Side-chain replacements in an antibody Fv against a peptidylprolyl isomerase

The target is a eukaryotic peptidylprolyl isomerase, or possibly one domain of it: MGVTRTVVREGAGRTPNAGEVVKAHYTGRLKDSGHEFDSSRDRGKPLTFVIGIGSVIKGWDEGISEMKLGEASTLHVTSDYGYGREGAGPIPPNADLEFDVELVAIGNDAIPGNSSVSTCEAFGIQLCAVQ

The starting Fv, numbered sequentially along each chain, is: VH: QVQLVQSGAEVKKPGSSVKVSCKASGYSLTANNLHWVRQAPGQGLEWIGYIDAFDDKTEYNQKFKDKATITADESTNTAYMELSSLRSEDTAVYYCARNQFGILYWGQGTLVTVSS VL: DIQMTQSPSTLSASVGDRVTITCSASSSVPFVHWYQQKPGKAPKLLIYTTDDLESGVPARFSGSGSGTEFTLTISSLQPDDFATYYCHQGFIYPFTFGQGTKVEVK

Modelled complex:
């Protein structure tokens, strides 16, 4: 099955091409328990990476490649598209994962900012939700 | 907990071949591309290539395309690099490395010495 | 291919000195990573994505830069910091490294 995507907030414009630099906010959790194991929002800035070159797990390379700029979606990742039979750190073996992902930039294209509003709104609702 | 453990040092004669192993523990080899990098004595780091253990896709630095062959065995969670037609210039420490977000996390290295 | 060039190649310094190492890319990269390597050891990540410290790395290490110019700074050199430092672009294949900067005792 690999990865499936549930759109939470539609983006507009293009999807990223393999080899492009993207910025994304994410919160990862174990599907079975709901336990959060990692979030870029806790660090206060989106993760920057190159998509489609095997720098991230298969679920991200394939799932995020289908997202439009500004889209927020939940990626449902089977363990073989995640961290497999060994797991990794807080992720147990054979864990199916869910990632809430917001695609905030593709190359030089970014979701618009608003200088009269907090920078959280310019970079997405999830930055403003950081307590 | 995440660990890459490489096979031990090798002394080889010119013209022979060597196969270096890299066993992953604490994560599945299929989760991230597994890279190989060499360091000749007193020199810097040179990227050799990677394998995607999920589908066995490889990519090589053009310099090493005819020298190195990278493989993986998912069932043992182990990657391999074979170097063929060894010459003295192939004397180096060879590292495997896990790629996470473009960042390399390194094994301990394997010294391959090629001498007559 | 993106060439990564470090300056200086060798740097002589004393404990307590501020040390600055630069890394120039032949074309724009979105970020670089910095590794520390001691003799006989594998490279160890210090800084990822230009300016983020890896867990357990002392706060005296910092990184900055963008485009084609990047800098690693050690604010007050400690005895443990005498090592070789490499910048790395993990953006486009082939991955490339700077030639290294050896920081040695003055």

Every structure and binding effect described here comes from computation rather than measurement.

The first candidate combines heavy Gln100→Glu with light Phe31→Ile. The glutamine grazes target Ser55, and the phenylalanine rests on target Thr48. The pair is a much better predicted binder and becomes the incumbent. Glu100 remains peripheral, while Ile31 packs on target Val21 and light Thr49 takes over Thr48. Heavy Ser28 loses its hydrogen bonds, but heavy Ala31 gains one to target Ile57 and heavy Asn32 meets target Ser55. The Fv may seat more snugly, though neither replacement can be credited alone.

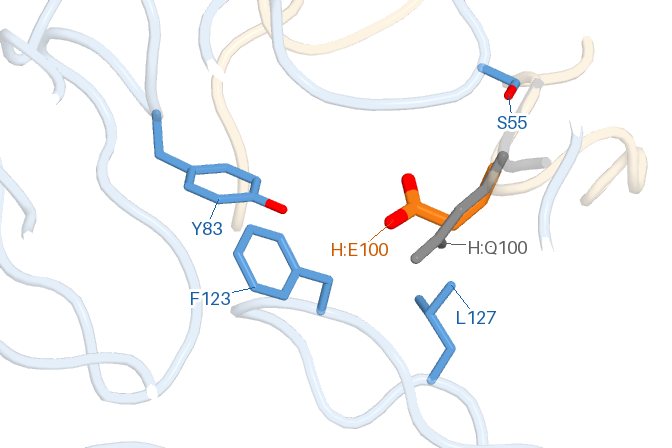
Heavy Gln100→Glu near target Ser55 and Leu127, with the old binder laid onto the new pose (old side chain gray, new orange, target blue). Each close-up shows one of several predicted models, with close polar atoms joined by dashes; a bond that most other predictions lack is treated as absent in the text.

Light Ile31→Val and Phe91→Ile alter the residues lying against target Val21 and Val50, respectively. Together they are expected to hurt badly, and no reliable pose emerges. Both side chains shrink, which may leave these nonpolar residues poorly covered.

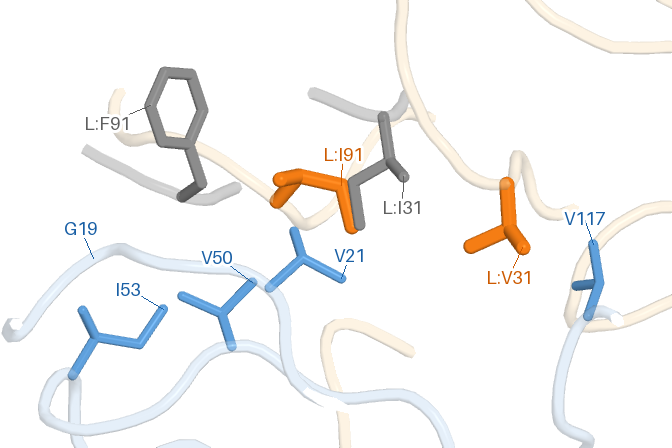
Light Phe91→Ile and Ile31→Val with target Val21, Val50 and Ile53.

Another candidate carries heavy Tyr27→Pro and Ser28→Lys with light Ile31→Leu and Tyr93→Trp. The heavy pair borders the target's Glu86 loop, Ile31 touches target Val21, and Tyr93 packs on target Ile53 while hydrogen bonding to its backbone. This is a far poorer predicted binder, with no dependable pose. Proline restricts the backbone and tryptophan lacks tyrosine's hydroxyl, but any of the four could be responsible.

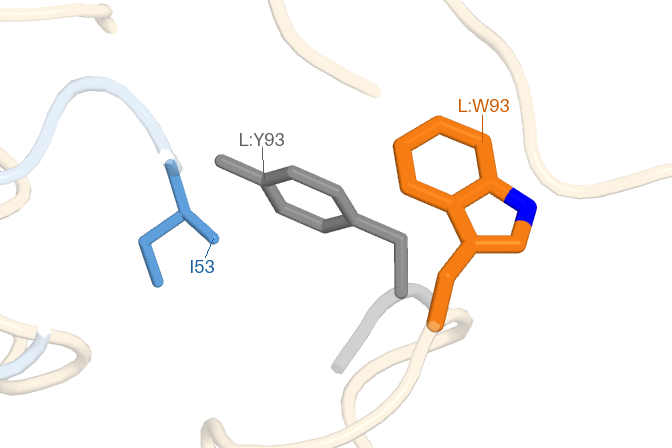
Light Tyr93→Trp beside target Ile53, with the variant laid onto the earlier pose.

Heavy Asn99→Arg replaces a small amide that sits against target Ser55. It is expected to hurt greatly, and the complex cannot be placed with confidence. A long, charged side chain probably finds no room here.

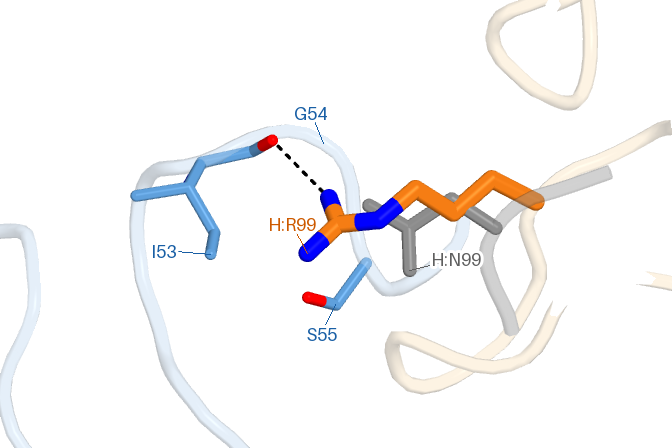
Heavy Asn99→Arg beside target Ile53, Gly54 and Ser55.

Heavy Tyr27→Asn comes with light Ile31→Lys, Leu53→Lys and Tyr93→Trp. Tyr27 skims the target's Glu86 loop, Ile31 and Tyr93 hold target Val21 and Ile53, and Leu53 has no steady partner. The result is a much poorer predicted binder whose pose is uncertain. Lysine would put a charge against nonpolar Val21, and the tyrosine hydroxyl at light 93 is again missing, though neither effect is isolated.

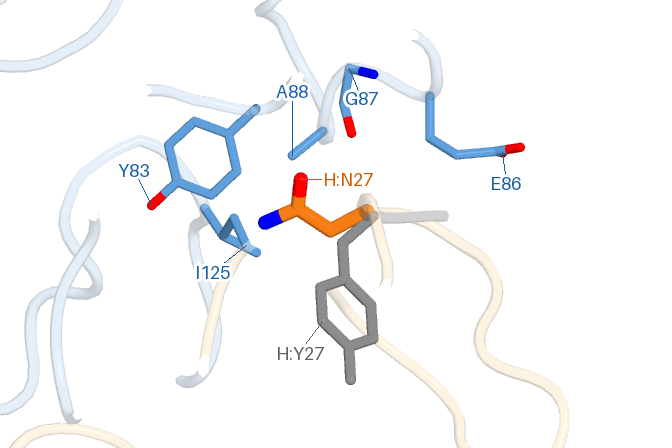
Heavy Tyr27→Asn near target Glu86, Gly87 and Ala88, with the variant laid onto the earlier pose.

Heavy Phe101→Gly removes a ring that packs on target Leu47, Phe49, Val56 and Ala122, from a residue whose backbone bonds to target Ser55. Predicted binding is about unchanged, so the incumbent stays. The pose shifts, Gly101 forms backbone hydrogen bonds with both Val50 and Ser55, and heavy Asn32 now bonds to the Ser55 backbone. These bonds may offset the lost packing.

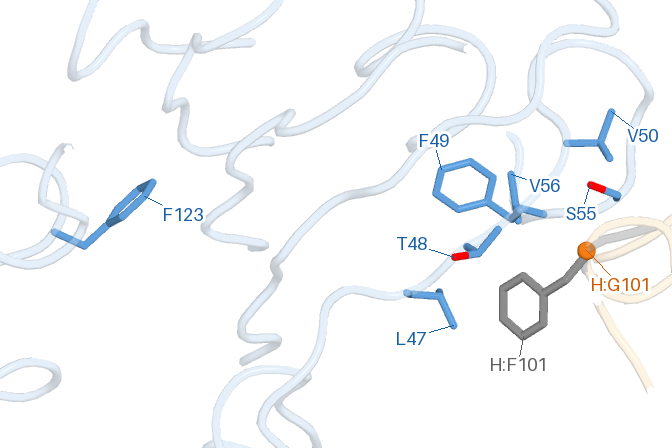
Heavy Phe101→Gly among target Leu47, Phe49, Val50, Ser55 and Val56.

The light chain next receives Val29→Ala, Glu54→Gln, Phe91→Tyr and Ile92→Glu. Phe91 covers target Val50, Glu54 brushes target Cys120 and Cys128, and the other two lack steady contacts. The set is expected neither to help nor to hurt, and is not kept. Tyr91 packs on target Val21 instead, so one nonpolar contact seems to substitute for another. The remaining new residues have no regular partner.

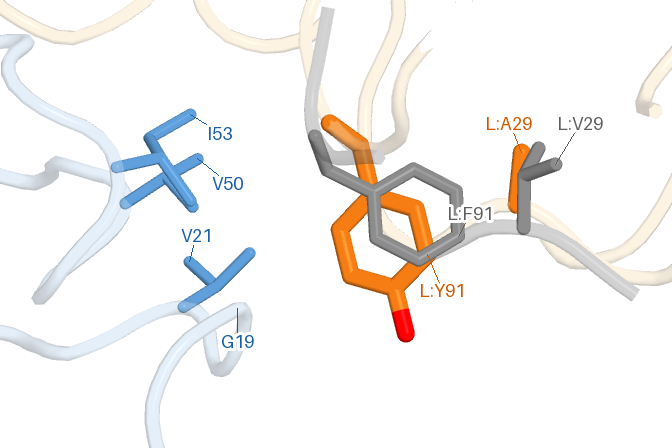
Light Phe91→Tyr and Val29→Ala with target Val21, Val50 and Ile53.

Heavy Asn32→Asp and Tyr105→Phe change a residue resting on target Ser55 and one grazing target Leu127 and Cys128. They make a far poorer predicted binder, without a trustworthy pose. Aspartate cannot donate a hydrogen bond as the amide can, and its charge may be costly to bury, although the lost hydroxyl at 105 could also matter.

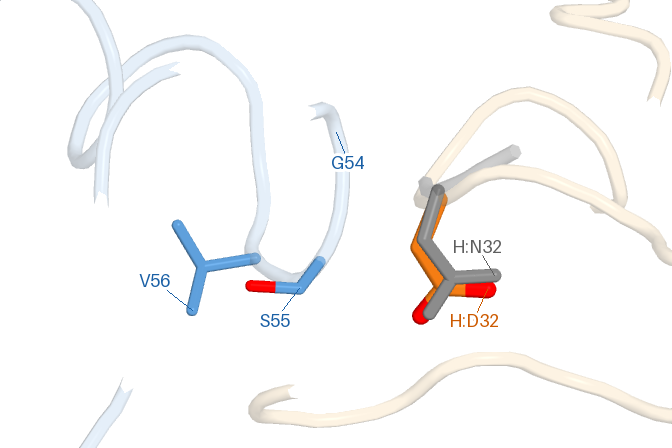
Heavy Asn32→Asp beside target Gly54, Ser55 and Val56.

Heavy Ala31→Glu is paired with light Thr49→Leu. The alanine packs on target Tyr83 and shares a backbone hydrogen bond with target Ile57, while the threonine touches target Thr48. The expected harm is large, and no pose is convincing. Both replacements add bulk at close contacts, so crowding is plausible.

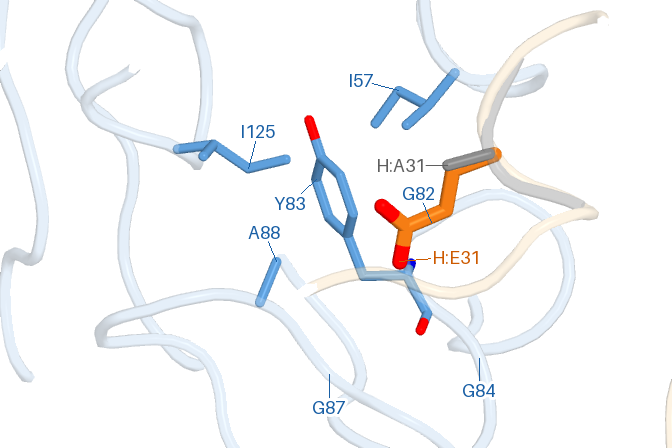
Heavy Ala31→Glu near target Ile57 and Tyr83, with the variant laid onto the earlier pose.

Heavy Ile103→Tyr concerns a residue with no steady target contact. It is expected to help and gives a new incumbent. The tyrosine has no steady contact either, but heavy Phe101 gains a backbone hydrogen bond to target Val50. The benefit may be indirect, through the shape of the CDR-H3 loop.

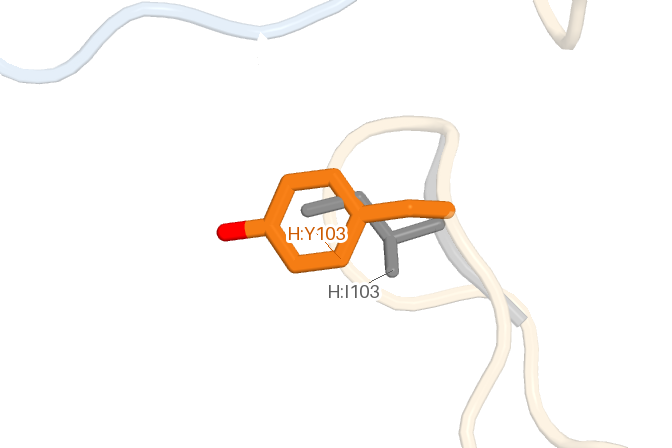
Heavy Ile103→Tyr, with no target residue close enough to be drawn.

Light Asp52→Trp replaces the partner in a salt bridge with target Lys45. This candidate is a much poorer predicted binder. The indole lies against target Arg43 and Lys45 but cannot pair with their charges. Heavy Ala31 and Phe101 also lose their bonds to target Ile57 and Val50, and heavy Asn32 leaves Ser55, suggesting a disturbance across the interface.

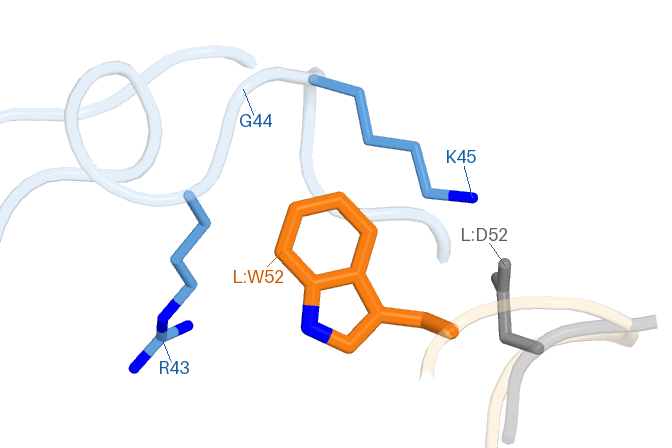
Light Asp52→Trp beside target Arg43, Gly44 and Lys45.

Heavy Asp52→Leu, Asn99→Ser and Phe101→Tyr are joined by light Phe91→Tyr. The original residues engage, in order, target Lys58 through a salt bridge, Ser55, the patch around Phe49, and Val50. The combination is expected to hurt. Leu52 loses hold of the target, Ser99 only grazes Ser55, Tyr101 keeps its packing but loses the backbone bond to Val50, and Tyr91 moves to Val21. The missing salt bridge is a likely contributor, among several losses.

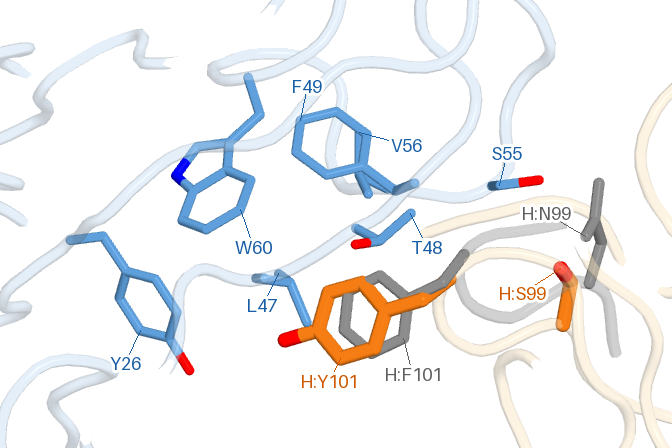
Heavy Phe101→Tyr and Asn99→Ser with target Leu47, Phe49, Ser55 and Val56.

Light Pro30→Asn and Gly90→Val change a proline packed on target Val21 and a glycine lightly touching target Val50 and Ile53. A poorer predicted binder results. Asn30 bonds to the backbone of target Gly19 and Val90 packs on Ile53, but light Tyr93 loses both its packing and its hydrogen bond there. Valine may displace the tyrosine, a loss that new contacts elsewhere apparently do not repay.

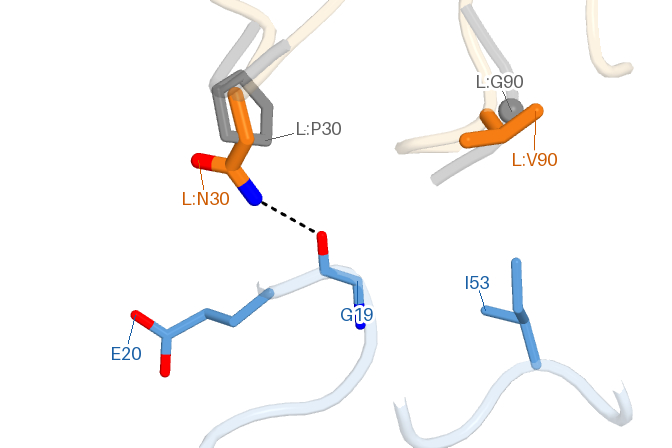
Light Pro30→Asn and Gly90→Val near target Gly19, Glu20 and Ile53, with the old binder laid onto the new pose.

Heavy Phe101→Gly returns alongside light Val29→Ala, Asp52→Glu and Ile92→Lys. Phe101 covers target Leu47, Phe49 and Val56, Asp52 pairs with target Lys45, and the other two have no steady contacts. This is a better predicted binder and becomes the incumbent. Gly101 retains the backbone bonds to target Val50 and Ser55, Glu52 preserves the salt bridge, and heavy Asn32 bonds to the Ser55 backbone. Ala29 and Lys92 find no steady partner. Glycine alone was neutral in an earlier background, so the contacts leave the source of the gain unclear.

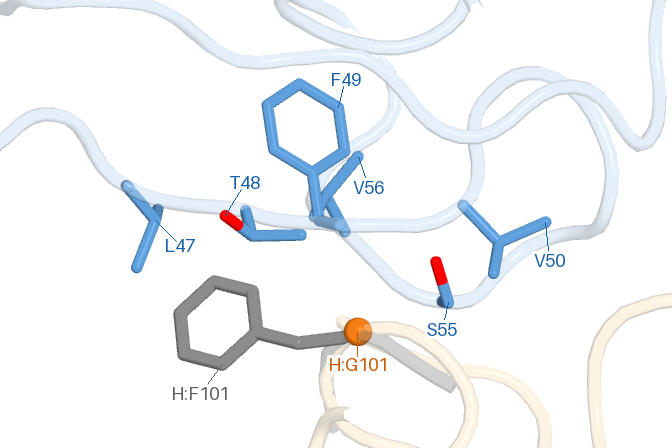
Heavy Phe101→Gly with target Leu47, Phe49, Val50, Ser55 and Val56.

The best design overall, a far better predicted binder than the start, carries heavy Glu100, Gly101 and Tyr103 with light Ala29, Ile31, Glu52 and Lys92: VH: QVQLVQSGAEVKKPGSSVKVSCKASGYSLTANNLHWVRQAPGQGLEWIGYIDAFDDKTEYNQKFKDKATITADESTNTAYMELSSLRSEDTAVYYCARNEGGYLYWGQGTLVTVSS VL: DIQMTQSPSTLSASVGDRVTITCSASSSAPIVHWYQQKPGKAPKLLIYTTDELESGVPARFSGSGSGTEFTLTISSLQPDDFATYYCHQGFKYPFTFGQGTKVEVK

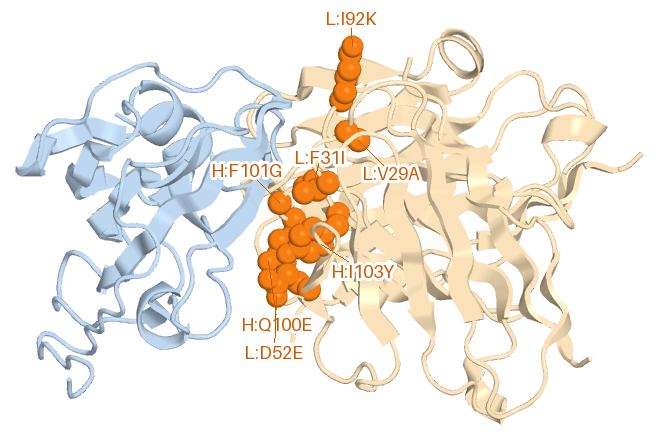
The whole final complex, with the target pale blue, the binder pale orange and side chains that differ from the start as orange spheres.

The predictions favor a binder that fits closely along target Ile53 to Ser55, using compact amides at heavy 32, 33 and 99 and the backbone of heavy 101, where a ring is dispensable. They favor acids at light 52 and heavy 52, facing target Lys45 and Lys58. Nonpolar contacts complete the surface: light Pro30 and Ile31 on target Val21, an aromatic at light 91 near Val50, light Tyr93 and Phe95 on Ile53, and heavy Ala31 and Phe54 on Tyr83 and Tyr81. Tyrosine at heavy 103 appears to help indirectly.

The clearest things to avoid, according to the predictions, are arginine at heavy 99 and a bulky neutral residue in place of the light 52 acid. Evidence from combined replacements also argues, less firmly, against placing charge at heavy 31 or 32, shrinking light 31 and 91 together, and replacing or crowding light Tyr93.